Client: The target is a CdiI immunity protein domain-containing protein from Sphingobacteriaceae.

Target sequence: MITIFYEHGNIDVSIWTDRLGALFLKYRTVEEAEAEFPRLVDDKKTAEGKVAIDEYIDGLEQFVKNWYEDRCDKYEFDTDQ

Starting antibody Fv, numbered sequentially along each chain: VH: QVQLQQSDAELVKPGASVKISCKASGYTFTTDTMHWAKQKPEQGLEWIGYIMPLFDDTKYNEKFKGKATLTADKSSSTAYMQLNSLTSEDSAVYFCKRTGGPHWGQGTTLTVSS VL: DIQMTQSPASLSVSVGETVTITCRASENIDGYLAWYQQKQGKSPQLLVYAASNLADGVPSRFSGSGSGTQYSLKINSLQSEDFGSYYCQHNYELPFTFGGGTRLEIK

Consultant: Every structure here, like every gain, loss or neutral effect, is a computational estimate rather than a measurement.

Client: How do H:T31N, L:Y49W, L:N91D and L:F96L together alter recognition of the target?

Consultant: Predicted recognition worsens, and the design has no reliable pose. In the parent, H:Thr31 hydrogen-bonds through its backbone to target Arg39, and framework residue L:Tyr49 lies against target Glu7, His8 and Glu34. In CDR-L3, L:Asn91 bonds to the backbone of target Glu36 and, like L:Phe96, touches target Phe37. An aspartate beside Glu36 could be repelled, but no single mutation can be blamed.

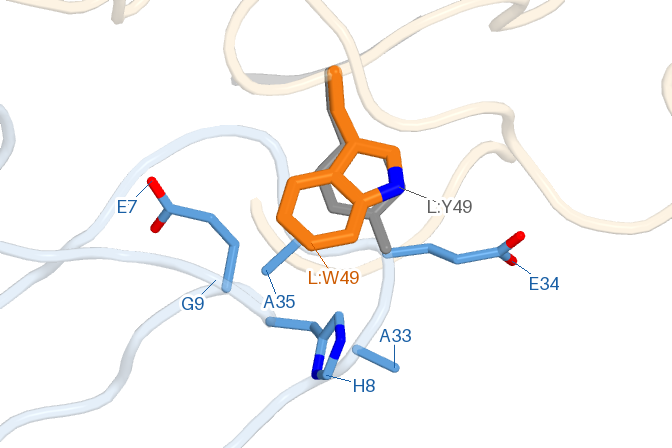
L:Y49W overlaid on the parent's pose near target Glu7, His8 and Glu34, with the old side chain gray, the new one orange and target residues blue. Throughout, dashed lines are the polar contacts of just the one model drawn; only those that persist from model to model count as bonds in the text.

Client: Should H:G100D, H:P102V, L:Y32S and L:F96L go into the affinity-maturation round?

Consultant: No; they are predicted to undermine binding, and the pose is again uncertain. L:Tyr32, in CDR-L1, hydrogen-bonds to target Asn10 and Asp12 and rests against Pro38 and Lys50, a span serine is probably too short to cover. The set also shrinks L:Phe96 and alters CDR-H3 near acidic target residues, so the cause stays open.

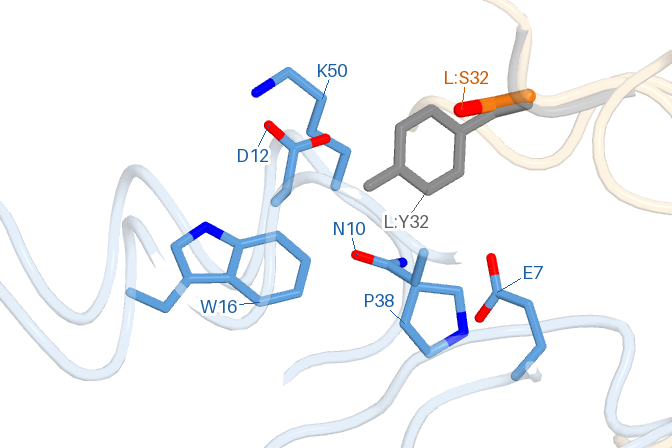
L:Y32S overlaid on the parent's pose, with target Asn10, Asp12, Pro38 and Lys50.

Client: Would L:Y32L, L:A50G, L:Y92T and L:F96M count as an affinity-maturing set?

Consultant: No, computed affinity erodes, with no dependable pose. Three aromatic rings go at once: L:Tyr32, L:Tyr92 against target Lys50 and Val51, and L:Phe96 against target Phe37, Glu48 and Gly49. Losing those broad surfaces plausibly matters more than losing L:Ala50, which only grazes target Glu7.

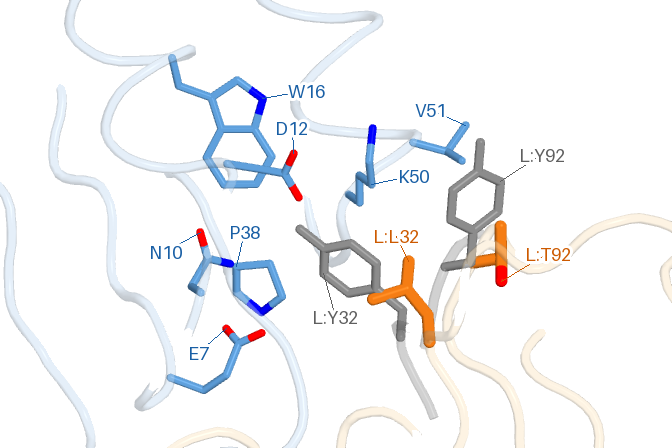
L:Y32L and L:Y92T, with target Asn10, Asp12, Lys50 and Val51.

Client: What does H:P102R alone do to recognition?

Consultant: The prediction is that it worsens. H:Pro102, in CDR-H3, sits against target Glu34, so arginine looks like a natural charge partner. Yet the design cannot be placed with confidence, and the contacts don't explain why.

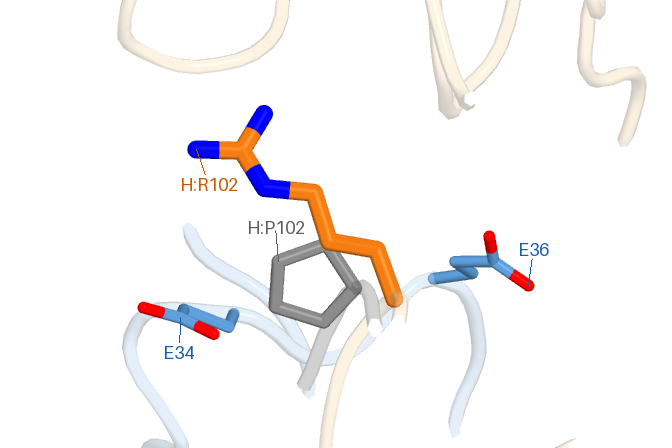
H:P102R, with target Glu34 and Glu36.

Client: Does L:N91H belong in the maturation round?

Consultant: Yes; it is predicted to boost binding greatly, and this design becomes the parent. Histidine keeps the contact with target Phe37 but gives up asparagine's hydrogen bond to the Glu36 backbone. L:Tyr49 shifts from target Glu34 to Glu36, while H:Thr99 loses a backbone bond and H:His35 leaves Phe37. The imidazole ring may suit its aromatic neighbour better, though the contacts alone hardly account for so large a gain.

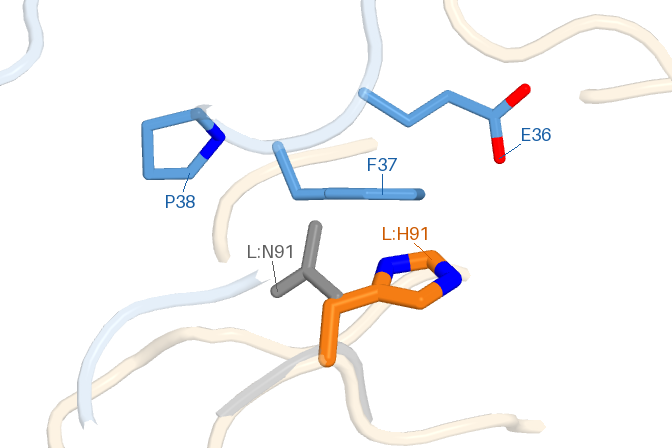
L:N91H, with target Glu36, Phe37 and Pro38.

Client: Would H:D32I, H:D57I, H:T99I and L:D30G together mature affinity?

Consultant: No, modelled affinity falls. Removing H:Asp32 and L:Asp30 relieves like-charge pairings with target Glu32 and Asp12, but isoleucine side chains cannot hydrogen-bond. H:Ile57 trades a bond to the target Thr46 backbone for contact with Lys44 to Thr46. H:Ile99 keeps target Phe37 but loses Arg39 and the bond to Glu48. The lost polar contacts may outweigh the relief, despite new backbone bonds from CDR-H3.

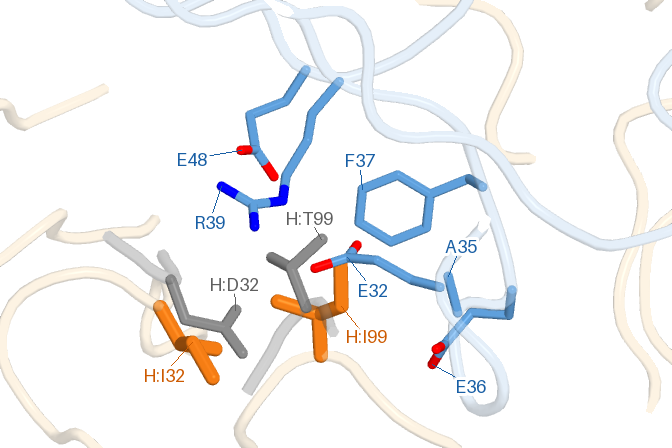
H:T99I and H:D32I, with target Glu32, Phe37, Arg39 and Glu48.

Client: How does recognition respond to H:D56G, H:G101F, H:P102R and L:G31N?

Consultant: It improves in the prediction, and all four are carried forward. Where glycine only brushed the target, H:Phe101 lies against Glu32 and Glu34, and H:Arg102 forms a salt bridge with that same Glu34. H:Gly100 gains a backbone bond to target Glu36, and H:Asp32 a salt bridge to Arg39, although CDR-H2 loses some contacts. The other two positions make no steady contact before or after.

H:P102R fared worse alone on the starting design, so its effect probably depends on its surroundings. No one mutation can take the credit.

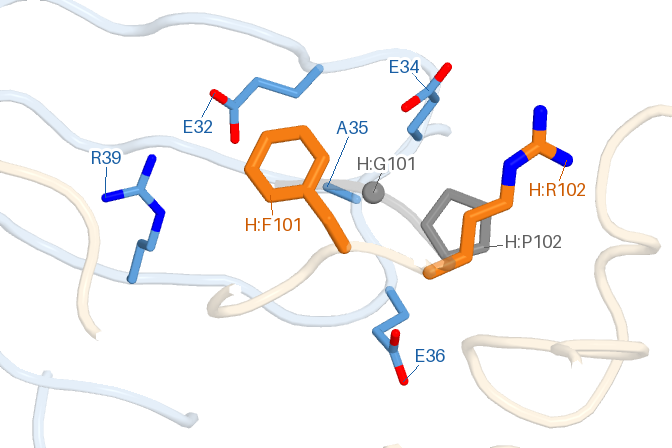
H:G101F and H:P102R, with target Glu32, Glu34 and Glu36.

Client: Should H:T30D go into the round?

Consultant: Yes; it seems to boost predicted binding, and it joins the parent. Neither threonine nor aspartate at this CDR-H1 position steadily touches the target, so the contacts offer no explanation.

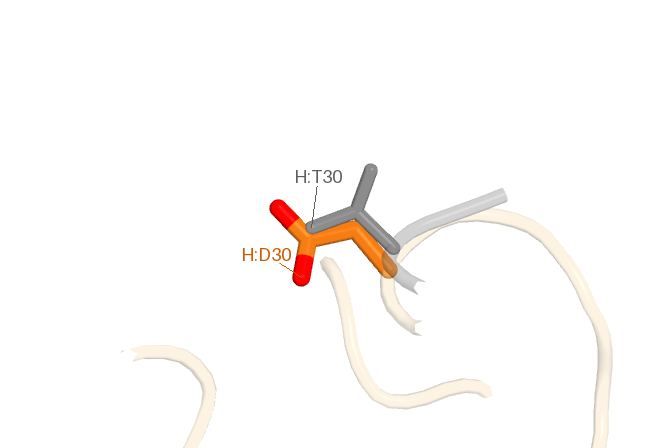
H:T30D, with no target residue close enough to be drawn.

Client: Is L:Y92G an affinity-maturing change?

Consultant: No, expected affinity drops sharply, and the pose becomes unreliable. L:Tyr92 rests against target Lys50 and Val51 and pairs with them backbone to backbone. Glycine could make such bonds in principle, but it removes the ring and probably loosens the stretch of CDR-L3 that presents them.

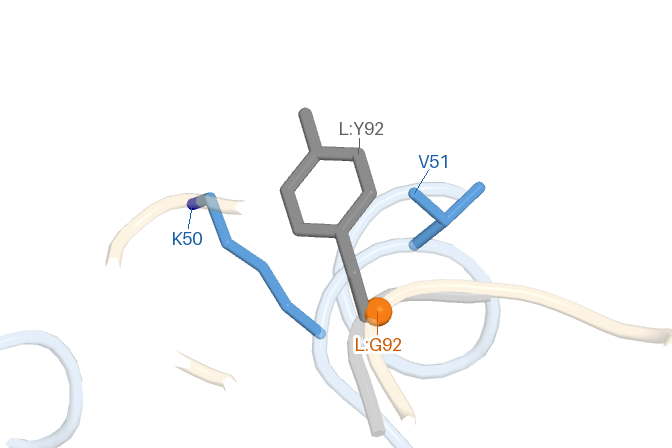
L:Y92G overlaid on the parent's pose, with target Lys50 and Val51.

Client: How does H:G100A affect recognition?

Consultant: Modelled recognition worsens. The H:Gly100 backbone bonds to that of target Glu36, whereas alanine only skims Glu34 to Glu36. Even a methyl group may crowd this spot or disfavor the loop's shape, and new CDR-H2 contacts with target Asp43 and Thr46 apparently don't compensate.

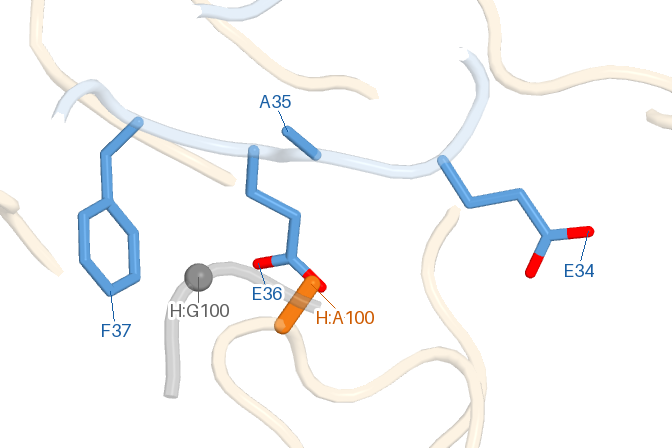
H:G100A, with target Glu34 to Phe37.

Client: Should the round include L:Y32E?

Consultant: No; it is predicted to undermine binding severely. Tyrosine's hydrogen bonds to target Asn10 and Asp12 disappear, along with its contacts with Pro38 and Lys50. Glutamate instead puts a negative charge near target Glu7 and Asp12, so repulsion probably compounds the loss of the ring.

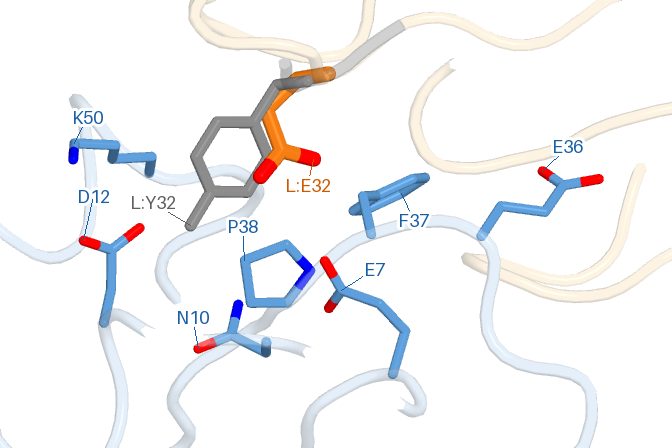
L:Y32E, with target Glu7, Asn10, Asp12, Pro38 and Lys50.

Client: Would H:F29S be considered affinity-maturing?

Consultant: Yes, computed affinity rises, making this the new parent. Neither residue steadily touches the target, but nearby H:Thr31 now meets target Phe5 and Val41 and bonds through its backbone to Arg39. Removing the bulky ring may let CDR-H1 settle against those strands. The gain comes even though CDR-H3 loses hydrogen bonds to target Glu36 and Glu48 and a contact with Glu32.

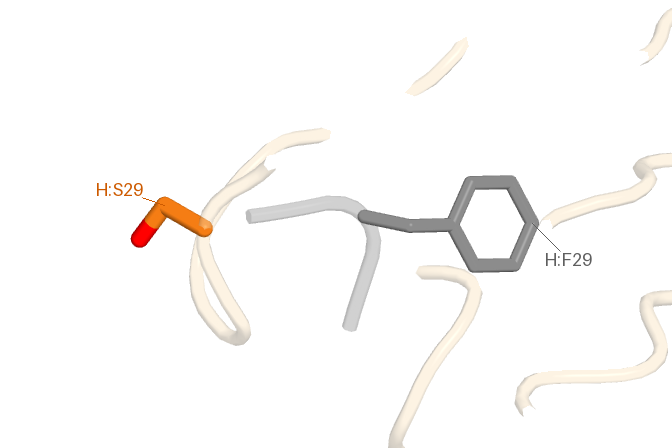
H:F29S, with the old binder overlaid on the new pose and no target residue close enough to be drawn.

Client: How does H:F55L alter recognition?

Consultant: Predicted recognition is about the same, so the parent stays. At this CDR-H2 position, leucine leans on target Lys44 just as phenylalanine does, suggesting that an aromatic ring is unnecessary. Elsewhere H:Asp32 loses both its salt bridge to target Arg39 and its unfavorable closeness to Glu32.

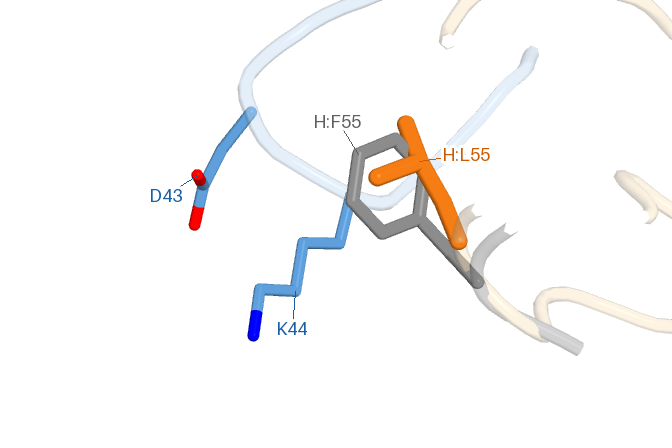
H:F55L, with target Asp43 and Lys44.

Client: Should H:M52S go into the round?

Consultant: It is optional; modelled binding seems unaffected, and the parent keeps methionine. H:Met52 covers target Lys45 and Thr46, while serine scarcely reaches Thr46. A few other contacts fade, but CDR-H2 neighbours may make up the difference: H:Tyr50 gains a hydrogen bond to target Thr46, and H:Phe55 reaches Val41 and Asp43.

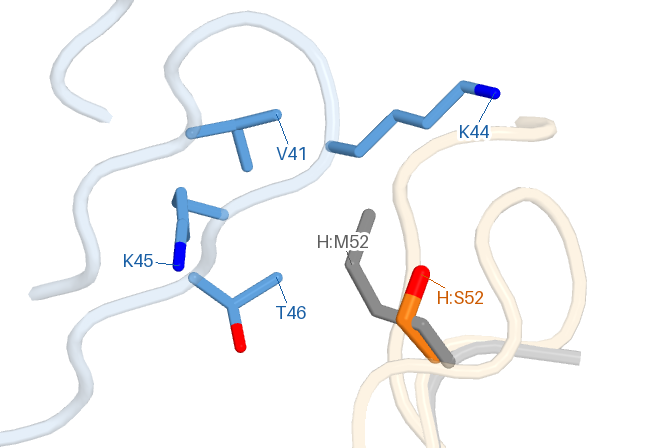
H:M52S, with target Val41, Lys45 and Thr46.

Client: Would H:F55Y mature affinity?

Consultant: No, expected affinity stays flat, and the mutation is left out. Tyrosine keeps the contact with target Lys44, and its hydroxyl finds no new partner. As with leucine, a sizeable nonpolar surface appears to be enough.

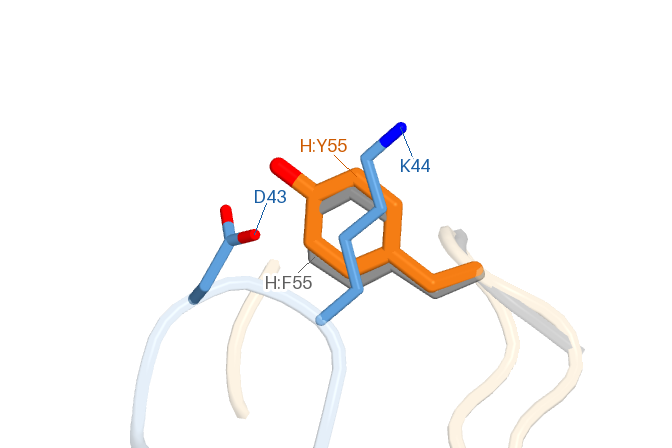
H:F55Y, with target Asp43 and Lys44.

Client: On the current parent, what does L:Y32E do to recognition?

Consultant: Predicted recognition is again far worse. Glutamate forfeits the same tyrosine contacts and faces target Glu7 and Asp12, and L:Phe96 once more loses target Gly49. The reshaped CDR-H1 contacts evidently don't make this site more forgiving.

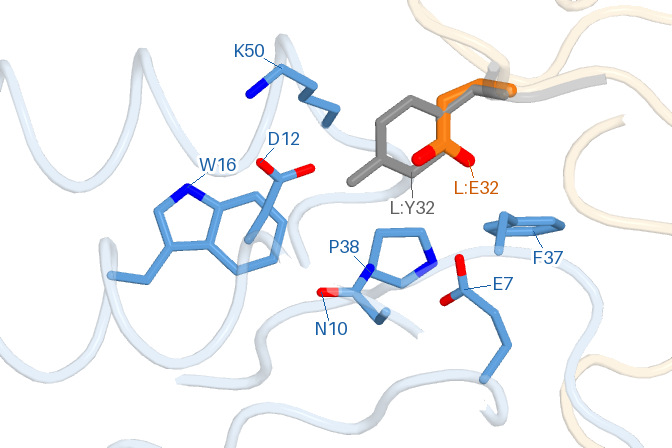
L:Y32E, with target Glu7, Asn10, Asp12, Pro38 and Lys50.

Client: Should H:D32E, H:T99D, L:E93V and L:L94T go into the round?

Consultant: No; together they are predicted to weaken binding greatly. H:Glu32 loses the salt bridge to target Arg39 yet stays near the target's own Glu32. H:Asp99 takes over that bridge, but leaves target Phe37 and brings its charge close to Glu48. L:Val93 keeps the contact with target Val51, and L:Thr94 loses only a faint touch on Glu48. The heavy-chain charges are plausible culprits, though neither is tested alone.

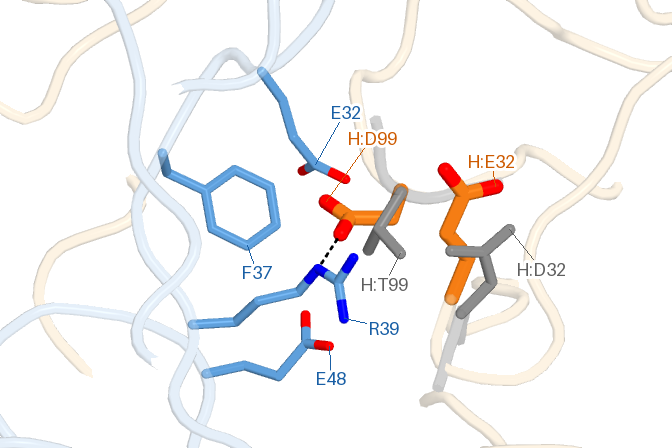
H:T99D and H:D32E, with target Glu32, Phe37, Arg39 and Glu48.

Client: Which design is best overall, and what does this target want from a binder?

Consultant: The best carries H:F29S, H:T30D, H:D56G, H:G101F, H:P102R, L:G31N and L:N91H. It has a confident modelled interface and is predicted to bind far better than the start.

Final sequence: VH: QVQLQQSDAELVKPGASVKISCKASGYTSDTDTMHWAKQKPEQGLEWIGYIMPLFGDTKYNEKFKGKATLTADKSSSTAYMQLNSLTSEDSAVYFCKRTGFRHWGQGTTLTVSS VL: DIQMTQSPASLSVSVGETVTITCRASENIDNYLAWYQQKQGKSPQLLVYAASNLADGVPSRFSGSGSGTQYSLKINSLQSEDFGSYYCQHHYELPFTFGGGTRLEIK

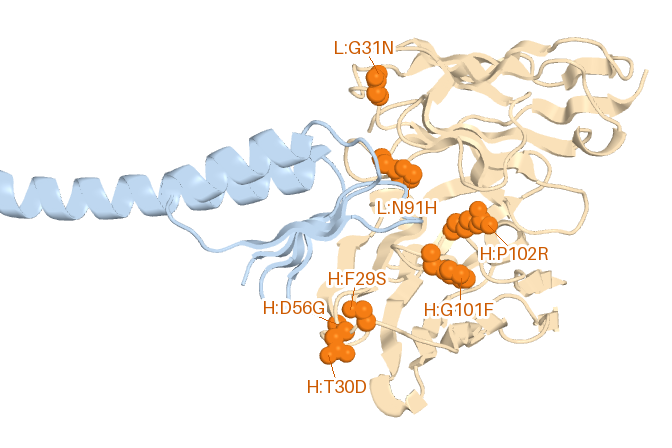
The whole final complex, target pale blue and binder pale orange, with side chains that differ from the start as orange spheres.

The predictions favor rings on the light chain. L:Tyr32 offers a hydroxyl to target Asn10 and Asp12 and a flat face to Pro38 and Lys50, while L:Tyr92 holds target Lys50 and Val51. L:His91, the largest single gain, meets target Phe37 alongside L:Phe96, which is only ever changed in combination.

They also favor keeping polar partners for the target's acids: H:Lys97 and L:Tyr36 at Glu36, H:Thr33 and H:His35 at Glu48, and, in this setting, H:Arg102 at Glu34. Glycine is preferred at H:100, and small H:Ser29 seems to help H:Thr31 reach the target. H:52 tolerates serine, and H:55 accepts leucine or tyrosine.

They argue against removing the two light-chain tyrosine rings, enlarging H:Gly100, or placing new negative charge near target Glu7, Asp12 and, less certainly, Glu48.